A minibinder against a bacterial CBS domain-containing protein

The surface that the binder covered on this bacterial CBS domain-containing protein was formed by a short strand, the end of a helix and their neighboring loops. It offered nonpolar side chains and exposed backbone groups, bordered by charged residues. The binder was a helical protein of 64 residues.

Target: MKIKHISIPTKVARPGMSVGEVMTECVTKRVPGIPYVDQSGAISGRFSVRHMFRICCIPDDIIQGAHLLGDDIDHLDFPHIKAEDLMARSVDDFIYPDTVRLSANFQAIKALAIMEQYNTEYLFVTEGEDYQGVVTRMSVAAAIVTKECCID

Starting binder: RMKLSDDEQTIVSLAQLVLANGGDGDYSPEQVASTRAALRAALDKHGVDYDEWVRAFEERRRRR

Predicted complex (target, then binder):
Amino acid sequence: MKIKHISIPTKVARPGMSVGEVMTECVTKRVPGIPYVDQSGAISGRFSVRHMFRICCIPDDIIQGAHLLGDDIDHLDFPHIKAEDLMARSVDDFIYPDTVRLSANFQAIKALAIMEQYNTEYLFVTEGEDYQGVVTRMSVAAAIVTKECCID
Amino acid sequence: RMKLSDDEQTIVSLAQLVLANGGDGDYSPEQVASTRAALRAALDKHGVDYDEWVRAFEERRRRR
């Protein structure tokens, strides 16, 4: 099973887009992130829902002490930021400069192995510089459930 | 302007992920070292200075 057959097509994040536009794409397509394509047309980073929450919403001391919070965490709210204000912000404020890209011609097992080895939930499928979509463990599982074949 | 093979493009992408600590967990020192070595080999093959590339990437990461 080649990963070009299991990628989820998405829009890309571009300079000047809002967090709202990009996060809506992630939610609608059920992907944890999408690539960022700069003015040159090159993939130069990514938007990640996880990273956005790390930047705007979850203080480091909450993360570091999470195992100690017990039931008290049930009373914690997000930081004082309105959803409308977050969604109106420029996506450029939340771009990770890293990506993980795999060729569309690689096998799905390679994508799964990389997700395990490098602690990532998703990978960007490319053919040369052409972006095709996102691969996740769920997109591989969906291909198995919907029929086509097993992972070899 | 580098023309990377599919494997080299993956190596550079994995190195960026590791250098940015962008995964969902920590990377072992051995994995960091192995990934950096693979990046260096790819950059050297294309005549790109490793230390300059890494410094530029780290600066871009911090400036976001």

All structures described here were computed, and the consequence of each substitution was judged from a prediction of the complex, not from measurement. In the starting model, the binder's first helix lay across target V100, L102 and Y118, the following loop reached target N119, and the last helix rested near target P97. Each trial altered the working design, the best sequence up to that point, and was compared with it.

Trial 1. L14->K was combined with R60->F. L14, in the binder's first helix, had packed against target Y118, while R60 only grazed target P97. The variant was a much poorer predicted binder and was discarded. It had no reliable modelled position on the target. A charged amine plausibly suited the aromatic neighbor less well than leucine, although R60->F may have contributed.

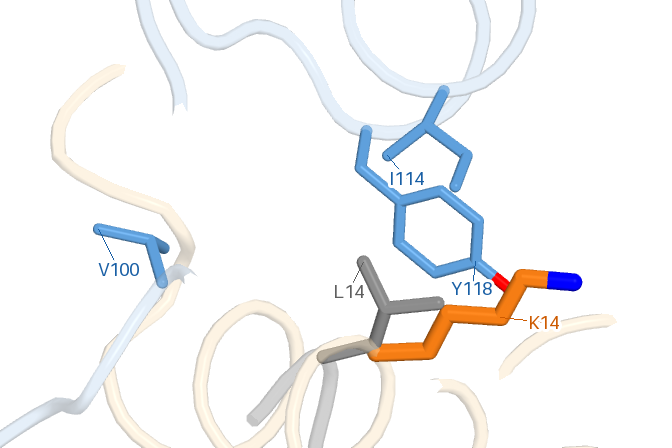
L14->K near target V100, I114 and Y118, with the old side chain in gray, the new one in orange and target residues in blue. The close-ups each come from a single predicted structure, whose polar contacts are dashed; only those that persist from model to model count as bonds in the text.

Trial 2. L14->Q, L17->F and R61->G altered binder residues that had rested on target Y118, on V100 and T120, and on P97, respectively. The calculation strongly disfavored the set and gave no trustworthy complex. Added polarity at 14, added bulk at 17 and a helix-loosening glycine at 61 were all possible causes.

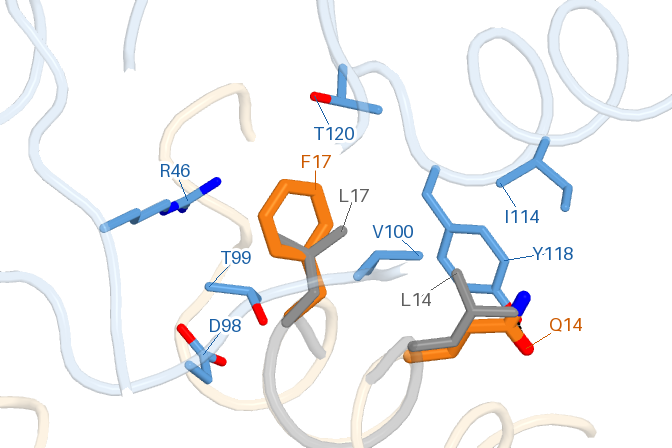
L17->F and L14->Q beside target V100, Y118 and T120.

Trial 3. T10->F was paired with A20->R. Binder T10 had hydrogen-bonded to the backbone of target R101 and touched L102, and binder A20 had lain against target D98. The pair was predicted to bind more weakly, and its placement was uncertain. Phenylalanine lacks threonine's hydroxyl, and arginine may have been too large to replace alanine, despite the acid nearby.

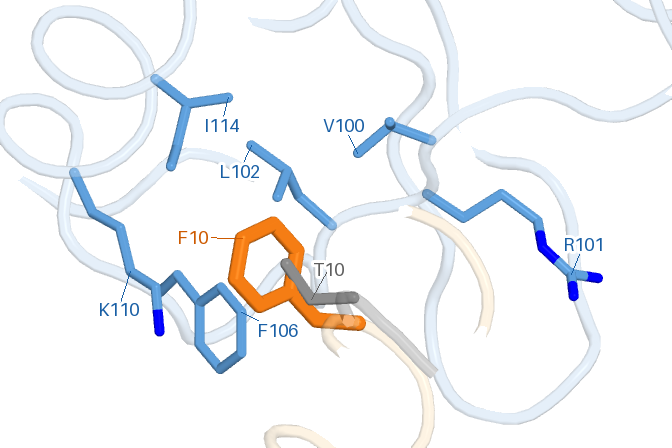
T10->F with target R101, L102 and F106.

Trial 4. L14->I and L17->S changed the binder leucines that had covered target Y118, V100 and T120, while T35->L changed a second-helix residue at the edge of Y118. Predicted binding was far weaker, and no dependable arrangement emerged. Serine probably left much of the patch uncovered, and isoleucine, which branches close to the backbone, may have fitted differently from leucine.

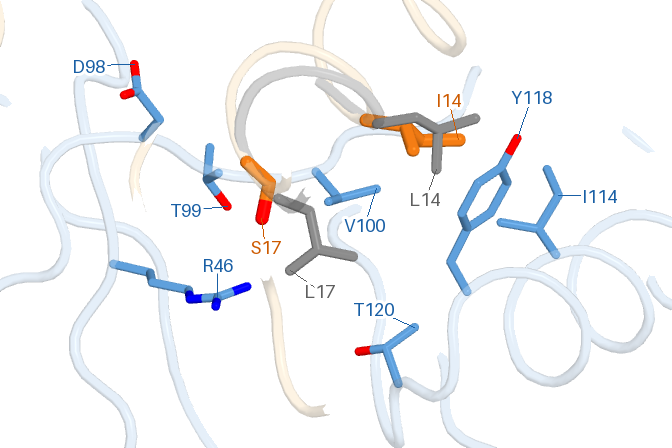
L17->S and L14->I facing target V100, I114 and Y118.

Trial 5. L14->F and L17->Y placed aromatic rings where the same leucines had met target Y118, V100 and T120. This was a far poorer predicted binder, with no well-defined complex. Large rings on adjacent helical turns may have crowded the interface.

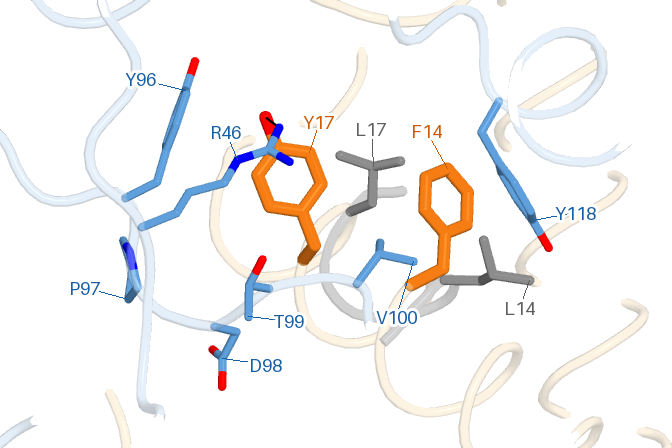
L17->Y and L14->F near target D98, V100 and Y118.

Trial 6. T10->I was made with R64->Q. Binder T10 had contacted target R101 and L102, and the terminal R64 had packed on target I95 and hydrogen-bonded to its backbone. The combination was heavily disfavored by the calculation and could not be placed with confidence. Isoleucine kept threonine's branching but not its hydroxyl, again suggesting a role for the bond to R101, though shortening residue 64 could also have mattered.

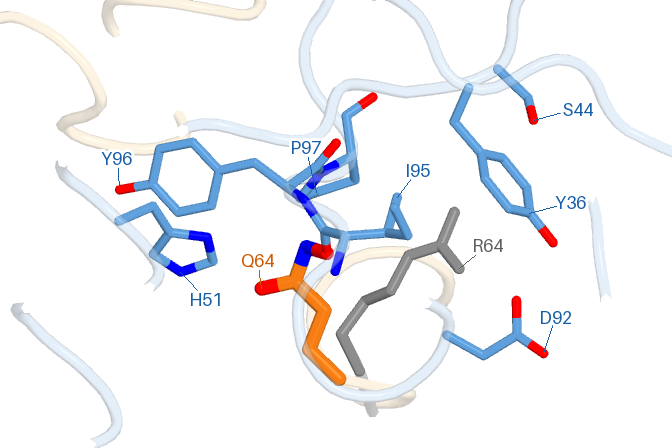
R64->Q near target I95, Y96 and P97.

Trial 7. The substitutions were D7->A, G25->I and R64->Y. Binder D7 had formed a salt bridge with target K110, G25 had brushed target N119, and R64 had held target I95. The variant was predicted to bind more weakly, so the starting sequence remained the working design. Without a credible complex, the loss of charged groups could not be distinguished from the loss of glycine's flexibility in the loop.

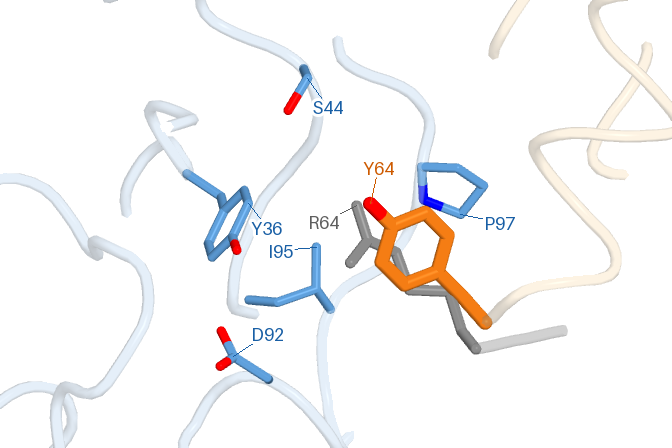
R64->Y beside target S44, I95 and P97.

Trial 8. Q9->I accompanied L17->H. Binder Q9 had only skimmed target R101, T126, G128 and E129, whereas L17 had packed on target V100 and T120. The result was a better predicted binder and became the working design. I9 packed on target R101 and G128. H17 lay against target V100 and Y118 and hydrogen-bonded to D98 and the backbone of Y118. Binder L14 also reached target I114, while the binder's loop lost some contact with N119. Histidine offers a flat face and polar nitrogens, which appeared to suit this partly polar site, but its contribution was not separated from that of I9.

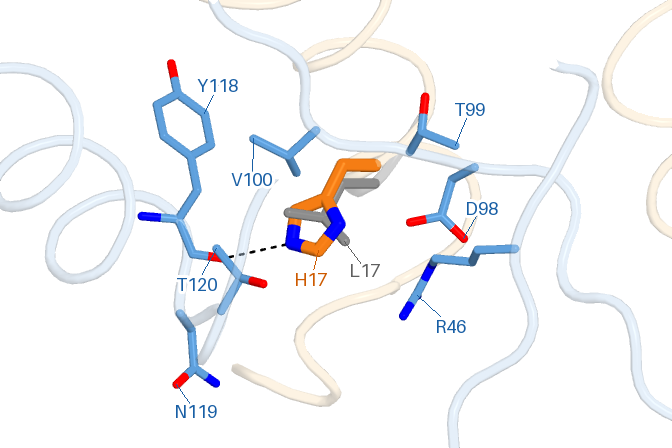
L17->H among target D98, V100, Y118 and T120.

Trial 9. D26->G, Y27->H and R61->V were introduced together. Binder D26 had no persistent partner, Y27 had packed on target Y118 and bonded to its backbone, and R61 had rested on target P97. The calculation favored this variant, and all three substitutions were carried forward. The backbone of G26 hydrogen-bonded to target N119, H27 kept the packing on Y118 without the hydrogen bond, and V61 scarcely reached P97. Elsewhere, binder T10 gained packing on target R101, and R64 lost it on I95. Glycine may have let the loop settle more easily, but the contacts gave no clear explanation.

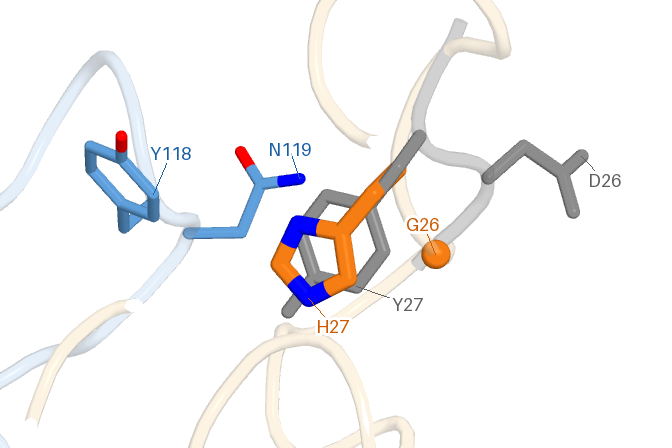
Y27->H and D26->G next to target Y118 and N119.

Trial 10. L14->F was tried with Q31->M. Binder L14 now sat against target V100, I114 and Y118, and Q31, in the second helix, packed on Y118 and bonded to the backbone of target Q117. Predicted binding became much weaker, and the pair was dropped. F14 kept leucine's partners and added target L123, while M31 retained only the packing on Y118. Binder A20 and G25 gained contacts, but T10 and S13 lost their packing on target R101 and V100, respectively. The larger ring may have pushed the first helix out of its seat.

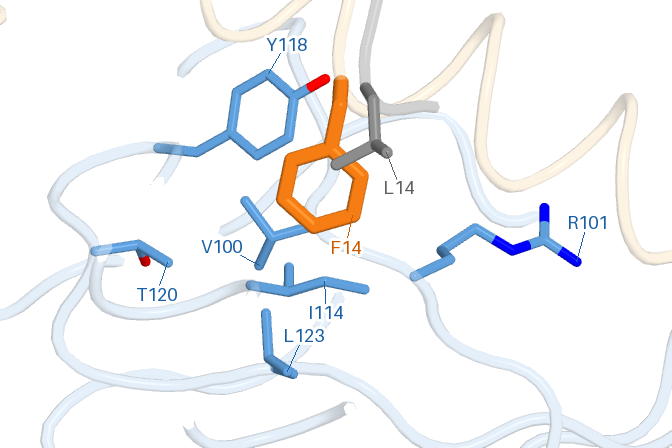
L14->F among target V100, I114, Y118 and L123.

Trial 11. H17->T and Q31->N shortened two polar binder residues. H17 had bridged target D98, V100 and Y118, and Q31 had touched target Q117 and Y118. The variant was a much poorer predicted binder, and its position was unresolved. Threonine was probably too short to span histidine's partners, and asparagine may also have fallen short.

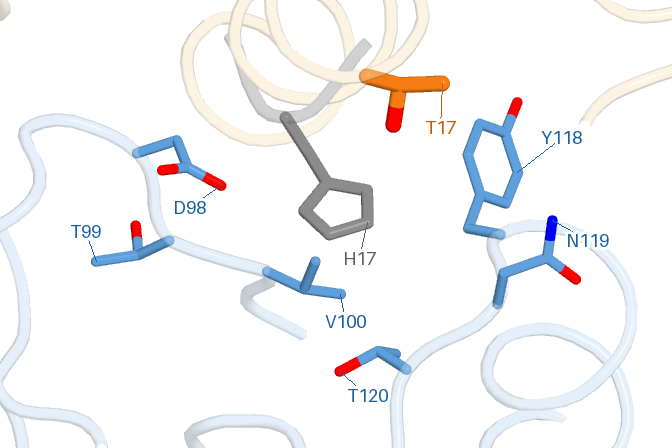
H17->T overlaid on the working design's pose, with target D98, V100 and Y118.

Trial 12. S13->D and A20->D put acids into the binder's first helix. S13 had packed on target V100 and R101 and bonded to the R101 backbone, while A20 had touched target D98. The calculation strongly disfavored the pair, yielding no reliable complex. Both sites seemed to need small residues; aspartate would also have lacked serine's hydrogen-bond donor at 13 and faced a like charge at 20.

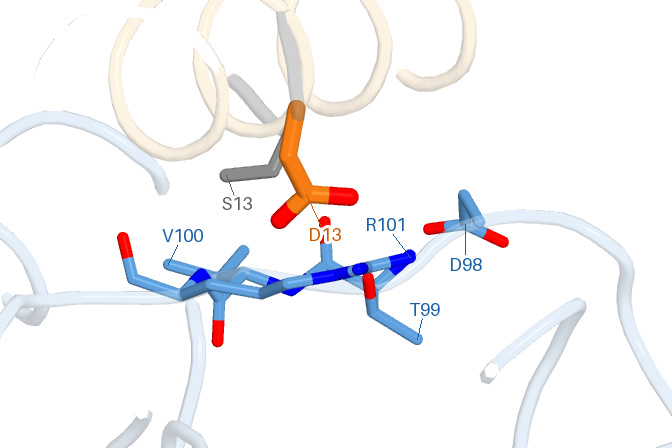
S13->D overlaid on the working design's pose, with target D98, V100 and R101.

Trial 13. S13->F, L14->F and H17->F replaced the binder residues surrounding target V100, which between them also contacted D98, R101, I114 and Y118. The variant was predicted to bind far more weakly and had no convincing placement. The rings presumably overfilled the space, and they could not supply the hydrogen bonds of S13 and H17.

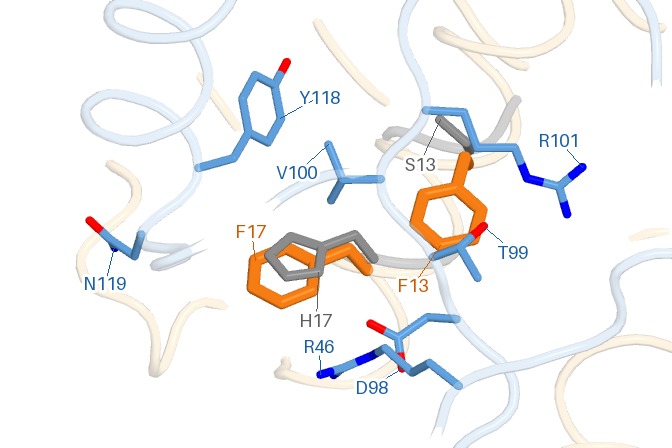
H17->F and S13->F overlaid on the working design's pose, with target D98, V100, R101 and Y118.

Trial 14. R1->S was combined with Q31->V. Binder R1 had no lasting target contact, and Q31 had bonded to the backbone of target Q117 and packed on Y118. This variant was predicted to bind more tightly and became the working design. S1 likewise made no steady contact, while V31 packed on both Q117 and Y118. Binder T35 gained packing on Y118 and G25 a backbone bond to target N119, although binder D24 lost its salt bridge to target R50. Compact valine was the likelier contributor, perhaps by letting the second helix approach, and the hydrogen bond at 31 appeared dispensable.

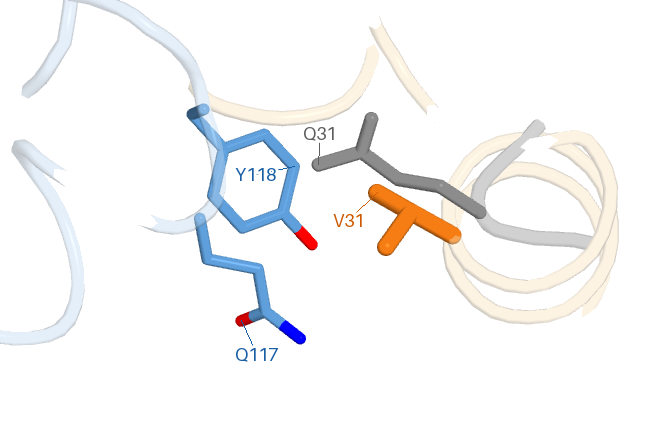
Q31->V beside target Q117 and Y118.

Trial 15. S5->N and G23->P changed binder loop residues that had no regular target partners. Predicted binding was essentially unchanged, and the working design was retained. Neither new residue engaged the target steadily, which probably explained the tolerance.

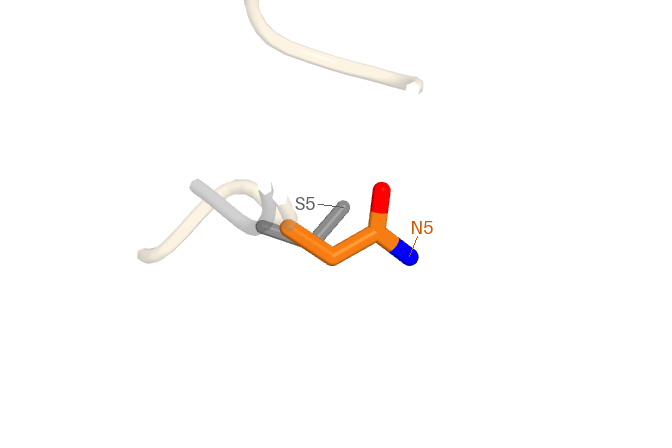
S5->N, with no target residue close enough to be drawn.

Trial 16. L14->I, Q16->E and H17->F were made together. Binder L14 had touched target V100, I114 and Y118, Q16 had rested on target D98, and H17 had bonded to D98 and the Y118 backbone. The set was strongly disfavored by the calculation. I14 no longer reached V100, and F17 packed on target D98, V100, Y118 and T120 without hydrogen bonds. Binder E16, D7 and D24 gained salt bridges to target R101, K110 and R50, but binder G25, V31 and T35 lost contacts around target Q117 to N119. The peripheral ion pairs apparently did not compensate for a poorer central fit.

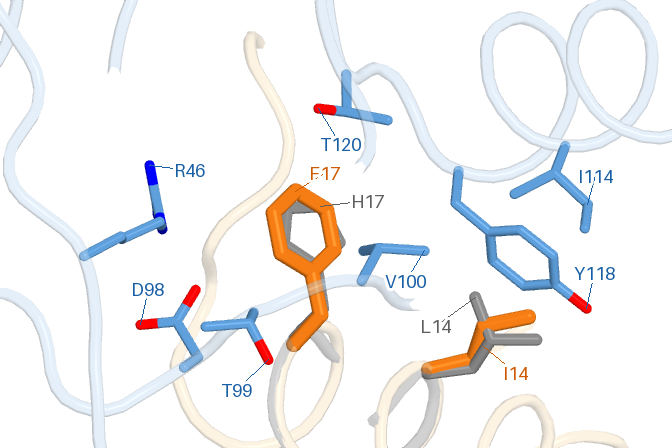
H17->F and L14->I with target D98, V100, I114 and Y118.

Trial 17. I9->V, L14->E and V61->S altered binder residues that had packed on target R101 and G128, filled the patch of V100, I114 and Y118, and grazed P97, respectively. The variant was a far poorer predicted binder and gave no dependable complex. Burying a carboxylate at 14 was the most plausible cause, though it was not tested alone.

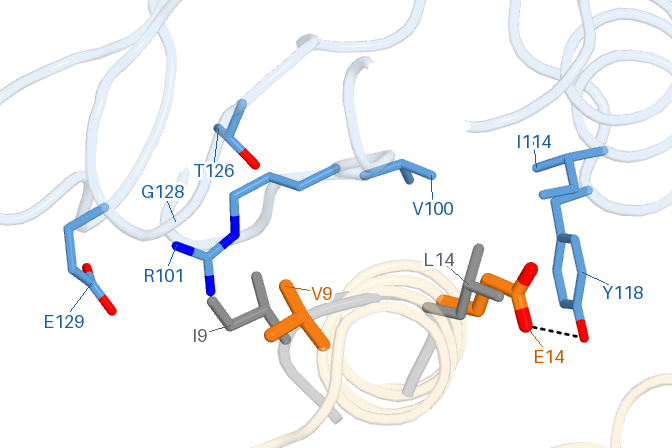
L14->E and I9->V near target V100, R101, Y118 and G128.

The best design overall came from trial 14 and carried R1->S, Q9->I, L17->H, D26->G, Y27->H, Q31->V and R61->V. It was predicted to bind far more tightly than the starting design, with a confidently modelled interface.

Final binder: SMKLSDDEITIVSLAQHVLANGGDGGHSPEVVASTRAALRAALDKHGVDYDEWVRAFEERVRRR

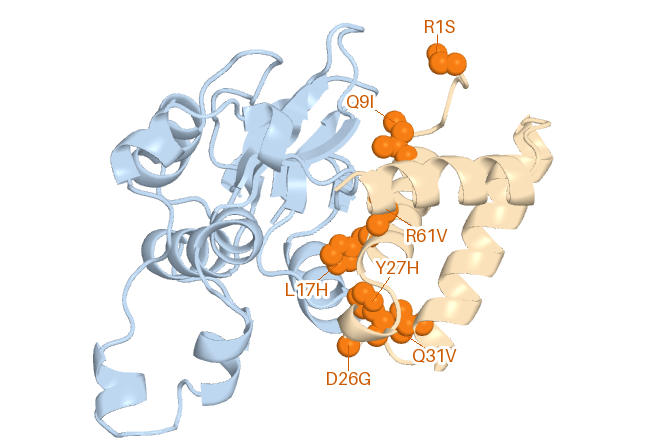
The whole final complex, with the target in pale blue, the binder in pale orange and side chains that differ from the start as orange spheres.

The predictions favored a close fit around target V100, I114 and Y118, with hydrogen bonds to the adjoining backbone. Binder position 14 appeared to need leucine: every variant with a charged, polar, aromatic or differently branched residue there was disfavored, though always alongside other substitutions. At 17 the favored residue was histidine, which both packed and bonded to target D98 and the Y118 backbone. The small hydroxyl-bearing T10 and S13 engaged the R101 backbone, with nonpolar I9 beside them and a small A20 against D98. Binder V18, H27, V31 and T35 enclosed Y118, a glycine-rich loop met N119, and F57, R60 and R64 covered P97. The calculations argued against bulky aromatics or buried charges along the first helix's contact face, and against trading central fit for salt bridges at the rim.